Interviewer: The target is an anti-sigma factor antagonist from Bacillota: MSFQIEKFIEDKKVRIVPVGDLDIVNSKGFKDEVLKLMDENQEILIDGEKLDYMDSTGLGVLISLYKKAKSTNSKLRLTKLKPNIYKLLDITGLNNVFEII

The starting nanobody, numbered sequentially, is: QVQLVESGGGLVQPGGSLRLSCAASGFIFDFEVRGWYRQAPGKQRELVARFLVGSGGYYADSVKGRFTISGDNAKNTVYLQMNSLKPEDTAVYYCNAIFIQLGGPIKASNYWGQGTQVTVSS

Backbone model:
């Protein structure tokens, strides 16, 4: 499956839609793209509607992005997480740490 | 083996303050999600505060503005600063740690301390 990143930018708000699997192959590219958008935008919303799978590398990227957002006082939120992805956040306790809407 | 040791509980008057400590020993982990739960007599254990170490935290509505979770990575210790204590804060407070390891499947290991009694009474 090819991984893609769909982006929708409005004012200083960005909705980012990862498409496919977030794993060792594409996690760095995803991280780098979101970091660029954080430099230029105040609010980042990661929309999980098309995110099918995430491994530990992908989770590490989300954790890194969360820490970056907190350090720059940017808003990072997650939405439309599929049950398998949400369960990963639940077992790690990150469901209370990340802002999920 | 990871062990969690709470300290700092005790008897305090309403309006007083206490600082709970939770020292962790064991392996070095990639990430730590640490938290505090409490359980009053006859009630279910409830989440009080939780954070990813080094970041801001989650707080239950009943403690927002009064309690602060923080950490000292050099000592592997997490704190709960409890101010403006009320009789309804009386409970056994448990520290909790979830250690996350990367490198393959997501692995999360969940640990609990033995608890420390906090009593808020005149």
């Amino acid at each position: 499956m090819s991984f893609q990143i769909e982006k929708f930018i409005e004012d200083k708000k960005v909705r980012i839609v990862p498409v496919g699997d977030l794993d060792i192959v594409n996690s760095k590219g995803f991280k780098d793209e979101v970091l660029k958008l954080m430099d230029e935008n105040q609010e980042i919303l990661i929309d999980g509607e098309k995110l099918d799978y995430m491994d530990s590398t992908g989770l590490g990227v989300l954790i890194s992005l969360y820490k970056k957002a907190k350090s720059t006082n940017s808003k990072l939120r997650l939405t439309k997480l599929k049950p398998n992805i949400y369960k990963l956040l639940d077992i790690t306790g990150l469901n209370n740490v990340f802002e999920i809407i | 083996q990871v062990q969690l040791v709470e300290s700092g509980g005790g008897l305090v008057q309403p309006g007083g303050s206490l600082r709970l400590s939770c020292a962790a020993s064991g392996f070095i982990f990639d990430f730590e999600v640490r938290g505090w739960y409490r359980q009053a007599p006859g009630k279910q254990r409830e989440l009080v505060a939780r954070f990813l170490v080094g970041s801001g935290g989650y707080y239950a509505d009943s403690v927002k503005g009064r309690f602060t979770i923080s950490g000292d990575n050099a000592k592997n210790t997490v704190y709960l600063q409890m101010n403006s204590l009320k009789p309804e804060d009386t409970a056994v407070y448990y520290c909790n740690a979830i250690f996350i390891q990367l490198g393959g499947p997501i692995k999360a290991s969940n640990y609990w301390g033995q608890g420390t009694q906090v009593t808020v009474s005149s």

Designer: All structures and outcomes here are computed predictions, and real binding may differ.

Interviewer: True or false: the nanobody edits I98T/L102M/G103S/G104K strengthen predicted binding.

Designer: False; it weakens. In CDR3, both glycines lose their backbone hydrogen bonds to target S56, although M102 adds contact with target L59. The loop may need glycine's flexibility, but no edit is isolated.

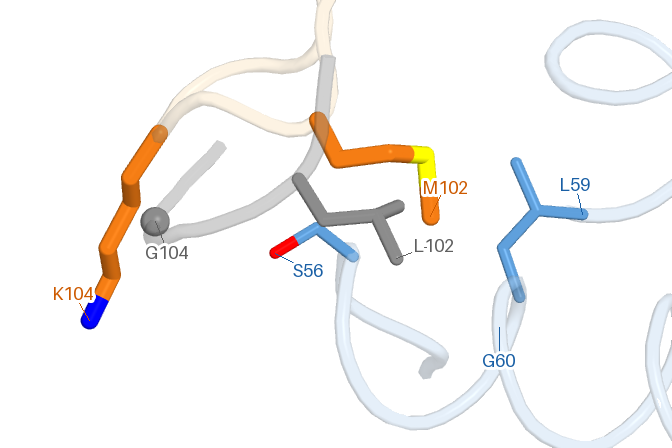
L102M and G104K near target S56, L59 and G60, with old side chains gray, new ones orange and target residues blue. Dashes in these pictures mark polar contacts in a single prediction; only those that persist from model to model count as bonds in the text.

Interviewer: How would binding shift with R50N/I98L/L102Q/I106D?

Designer: It would likely weaken sharply, with no reliable pose predicted. One suspect is I106D, which puts a negative charge where isoleucine rests against the target's hydrophobic L59 and L88 and acidic D55.

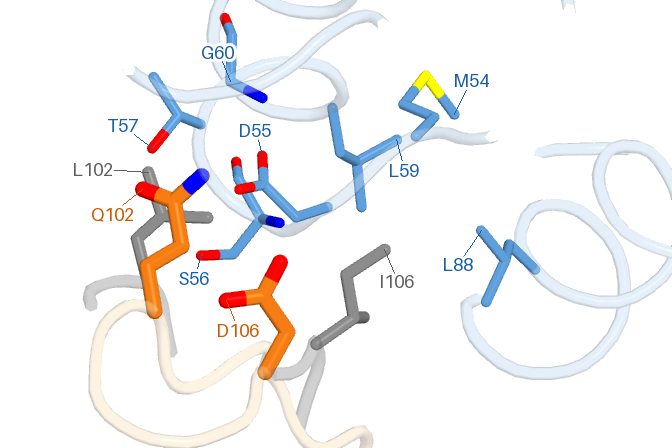
I106D and L102Q overlaid on the parent's pose, near target D55, S56, L59 and L88.

Interviewer: Tell me plainly whether F31L/I100L/G103D/P105D helps or harms.

Designer: Neither, really, in the prediction. Leucine keeps position 100 against target T92, while L31 only grazes target I63. Neither aspartate makes lasting contact, so the hydrogen bond from binder position 103 seems dispensable.

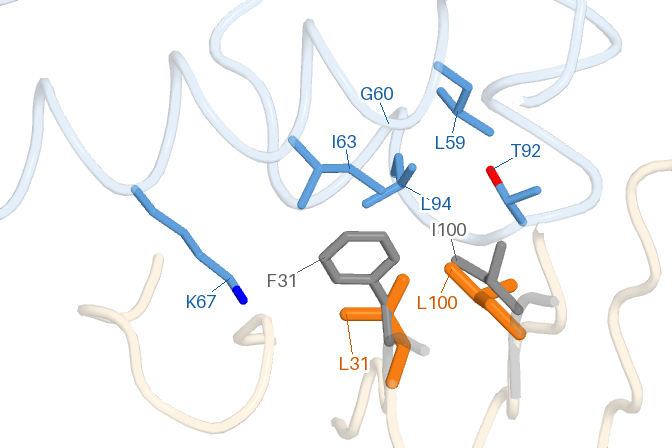
I100L and F31L near target I63, K67, T92 and L94.

Interviewer: How would you characterise the impact of S55F/I106T on the bound state?

Designer: The modelled complex is destabilised. F55 in CDR2 reaches beyond target Y66 to K67 and K70. T106 hydrogen-bonds to the target's S56 backbone but gives up its D55 and L59. Losing hydrophobic coverage may outweigh those gains.

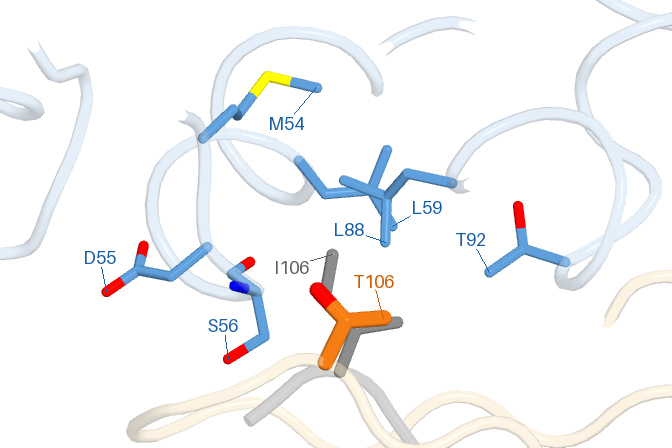
I106T near target D55, S56, L59 and L88.

Interviewer: Classify F31K/F51L/I100L/G103I as affinity-enhancing, affinity-reducing or neutral.

Designer: Strongly affinity-reducing in the prediction, with no dependable pose. F31K replaces a ring lying on target I63 with a positive charge near target K67. Repulsion is plausible, though the other edits could contribute.

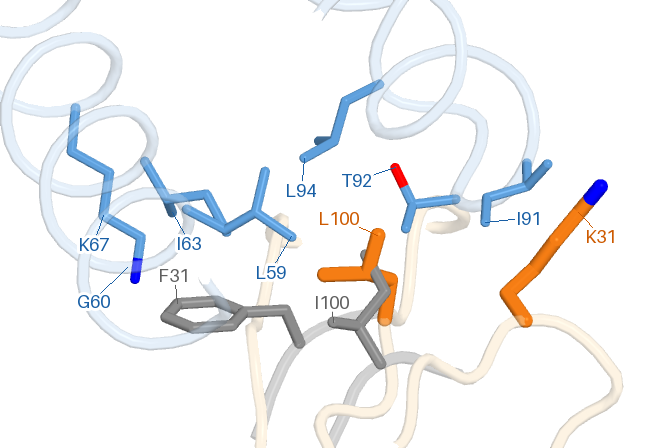
I100L and F31K near target I63, K67, T92 and L94.

Interviewer: True or false: R50Q/F51L strengthens binding.

Designer: False; predicted binding is essentially unchanged. Glutamine preserves arginine's hydrogen bond to target N96 and trades contact with target G93 for V97, suggesting the charge is unnecessary. Binder position 51 has only a marginal contact to lose.

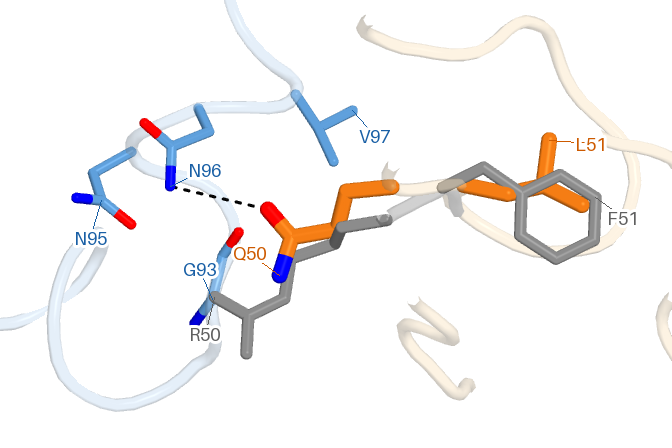
R50Q and F51L near target G93, N96 and V97.

Interviewer: What shift would F29A/Q101R bring?

Designer: Binding would probably strengthen. Neither position steadily touches the target before or after, so direct contacts don't explain it. Binder R50 does gain a hydrogen bond to the target's G93 backbone and contact with its V97. Both edits enter the parent sequence.

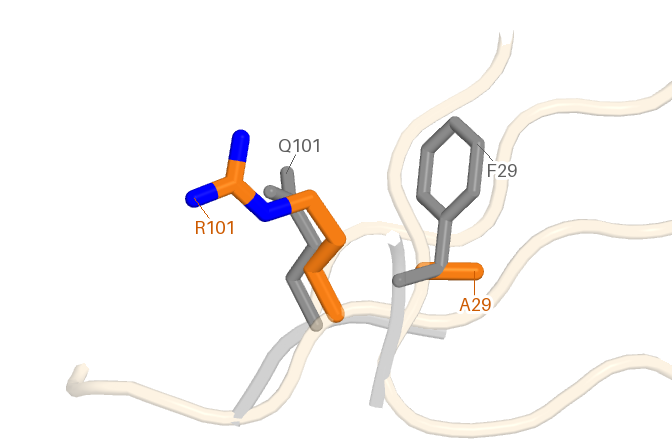
F29A and Q101R, with no target residue close enough to draw.

Interviewer: Does F31E help or harm?

Designer: It helps predicted binding. Phenylalanine in CDR1 lies against target I63 and K67. Glutamate keeps the I63 contact and forms a salt bridge with K67, which probably explains the gain. Binder L102 also picks up a backbone hydrogen bond to target S56. E31 joins the parent sequence.

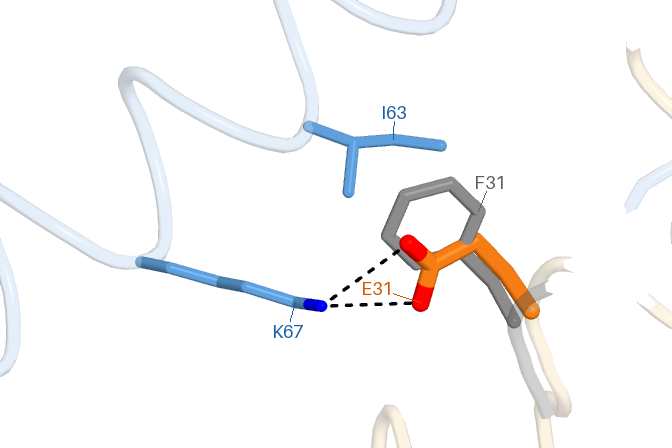
F31E beside target I63 and K67.

Interviewer: What does Y58N do to the bound state?

Designer: Its computed stability is about the same. Tyrosine merely brushes target N96, and asparagine brushes target Y66, N96 and V97. Binder V33 gains contact with V97, while binder R50 and G56 lose hydrogen bonds. The parent sequence stays.

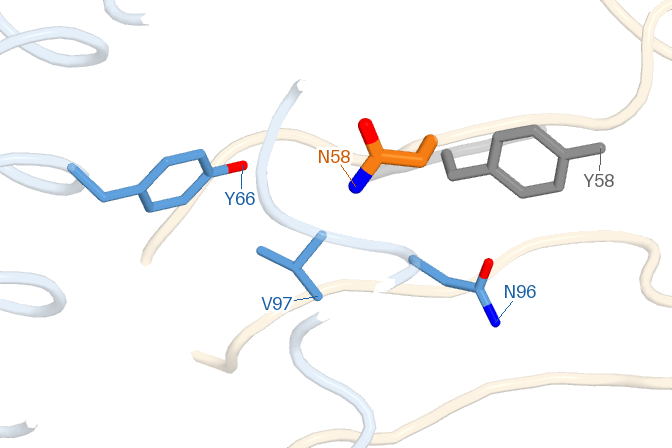
Y58N near target Y66, N96 and V97.

Interviewer: How would you classify G104T/A108W?

Designer: Affinity-reducing, as predicted. Tryptophan extends from target T92 to I91, but T104 loses glycine's hydrogen bond to target S56. Binder L102 and I106 also lose some packing, so the added bulk may unsettle CDR3.

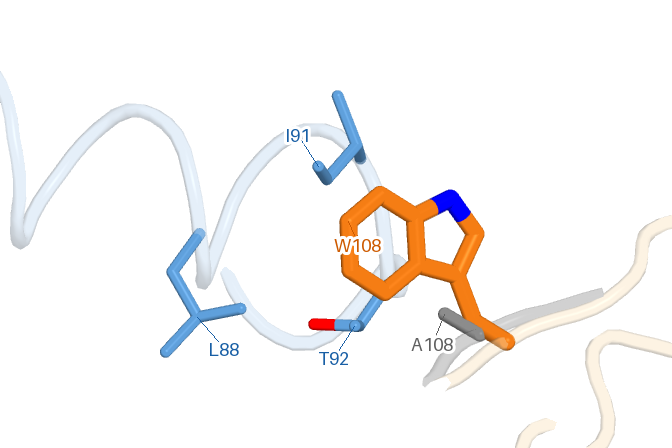
A108W near target L88, I91 and T92.

Interviewer: True or false: E31R/L52V/I100Q/L102N strengthens binding.

Designer: False; predicted binding is far weaker, and the pose is uncertain. R31 reverses the charge facing target K67, V52 shortens a side chain resting on target Y66 and K67, and two hydrophobic CDR3 contacts turn polar. Any could matter.

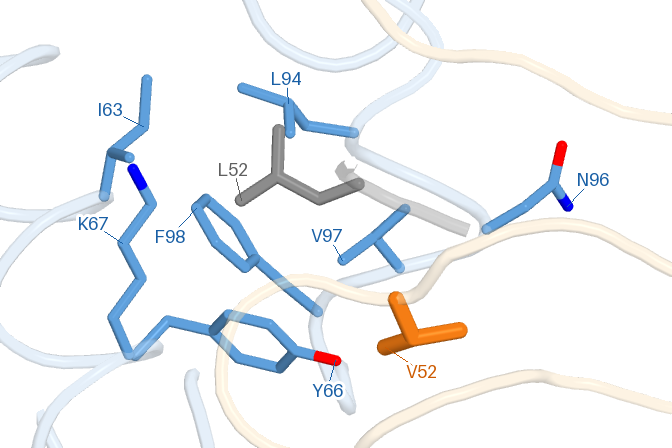
L52V overlaid on the parent's pose, near target I63, Y66, K67 and V97.

Interviewer: How would binding respond to L52T/G56E/I100H/I106K?

Designer: It would likely weaken greatly, and no trustworthy pose emerges. Three hydrophobic side chains that cover target Y66, T92, L59 and L88 become polar or charged, a probable cost. G56E cannot be judged separately.

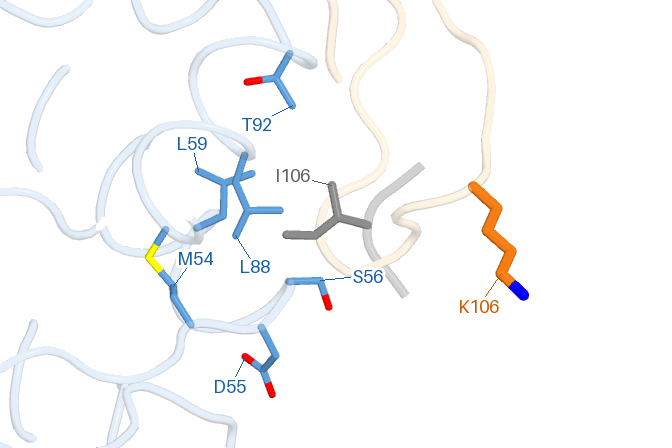
I106K overlaid on the parent's pose, near target D55, S56, L59 and L88.

Interviewer: Is G56L a help or a harm?

Designer: A harm to predicted binding. The glycine's backbone hydrogen bond to target Y66 disappears, and leucine hardly reaches that ring. A bulky hydrophobic side chain seems ill-suited to this spot near target K70.

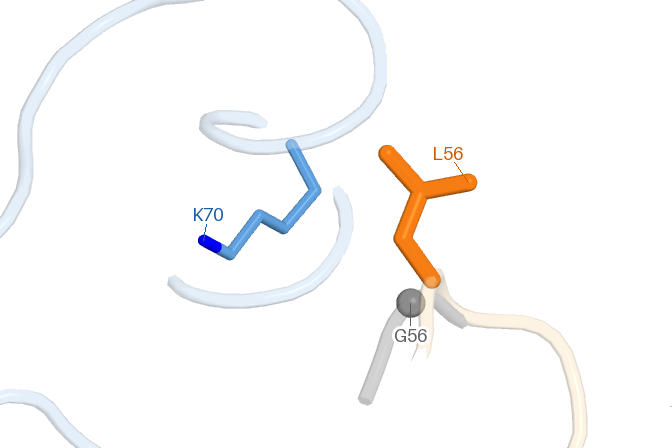
G56L near target K70.

Interviewer: How does R50L/I100L affect the bound state?

Designer: The modelled complex is destabilised, and the nanobody sits differently. Position 50 gives up its hydrogen bond to target N96 and lands on target L94, while position 100 moves from target T92 to D55. With the whole pose shifting, neither edit can be singled out.

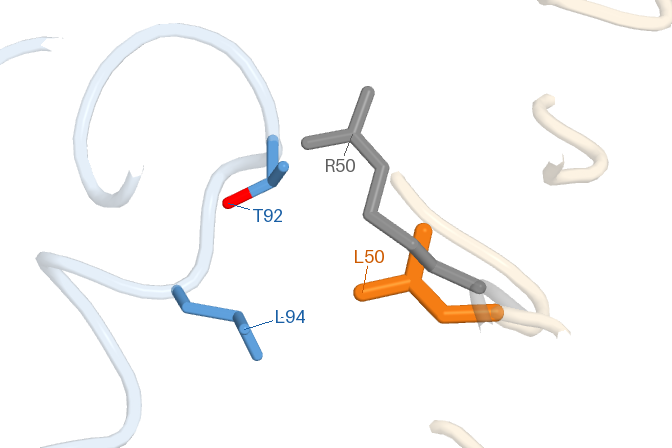
R50L near target T92 and L94, with the old binder overlaid on the new pose.

Interviewer: Which class does R50L/S55T/G56S/Y58N fall into?

Designer: Affinity-enhancing, by prediction. L50 rests on target N96 without a hydrogen bond, and T55 spreads from target Y66 to K67 and K70. Binder S56 gives up glycine's bond to Y66 but bonds to K70, while N58 now bonds to Y66. Y58N alone is neutral and R50L also appears in a weaker design, so these CDR2 edits may depend on one another. All four enter the parent sequence.

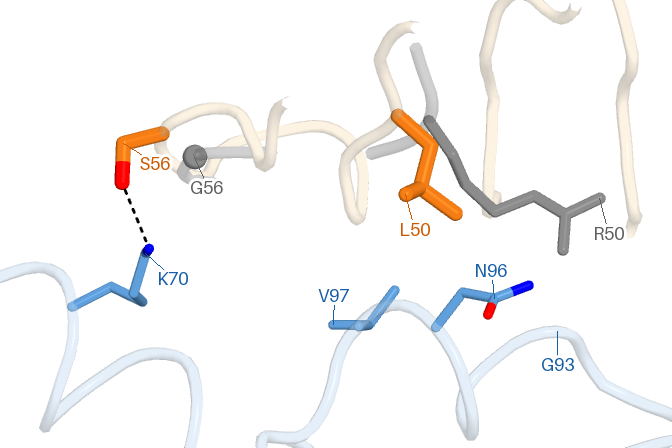
R50L and G56S near target K70, G93, N96 and V97.

Interviewer: True or false: G104E strengthens binding.

Designer: False; predicted binding weakens. Glutamate hydrogen-bonds to the target's S56 backbone but brings its negative charge close to target D55. Binder L102 loses its hold on target S56, and the CDR2 bond to target K70 goes too. Designs with lysine or threonine here also fare worse, so beyond repulsion, the loop may simply need glycine.

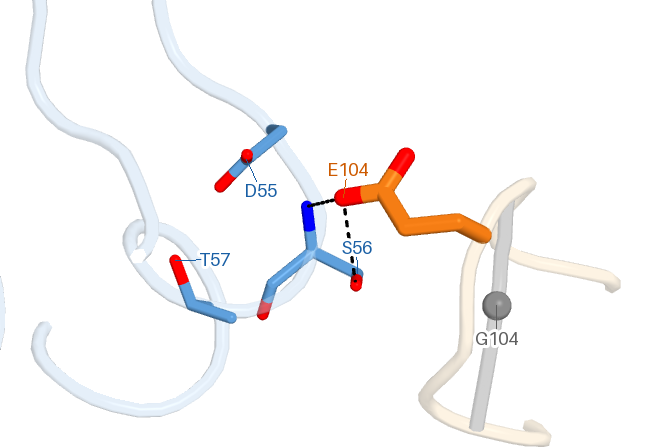
G104E near target D55, S56 and T57.

Interviewer: Which design is best overall?

Designer: The one carrying F29A/F31E/R50L/S55T/G56S/Y58N/Q101R, predicted to bind far better than the start, with a confidently modelled interface: QVQLVESGGGLVQPGGSLRLSCAASGFIADEEVRGWYRQAPGKQRELVALFLVGTSGNYADSVKGRFTISGDNAKNTVYLQMNSLKPEDTAVYYCNAIFIRLGGPIKASNYWGQGTQVTVSS

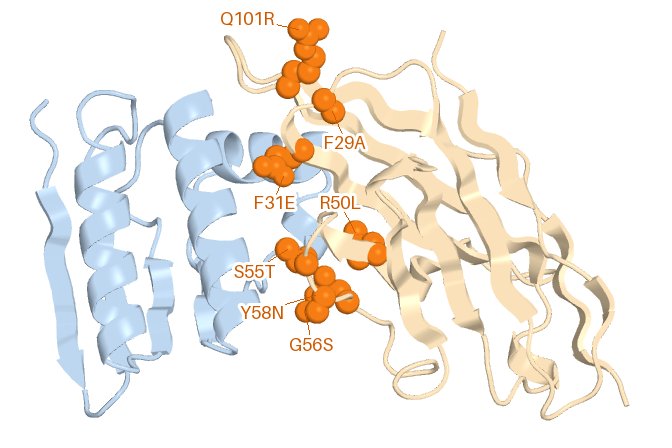
The final complex, with the target pale blue, the binder pale orange and side chains that differ from the start as orange spheres.

Interviewer: What does this target want from a binder?

Designer: The predictions favor hydrophobic cover with well-placed polar partners. In CDR3, that means binder I106 against target L59 and L88, I98, I100 and A108 around target T92, and L102 and G104 offering backbone hydrogen bonds to target S56. In CDR1, they favor glutamate at 31, facing target K67, and V33 on target L94 and V97. In CDR2, they favor L52 on target Y66 and K67, with small polar residues at 55, 56 and 58 engaging target Y66 and K70. Binder position 50, beside target N96, accepts arginine, glutamine or, in the right company, leucine.

They disfavor leucine at binder position 56 and glutamate at 104. Less certainly, because those edits come in groups, they argue against other replacements for G104, positive charge at 31, and polar or charged residues at 106.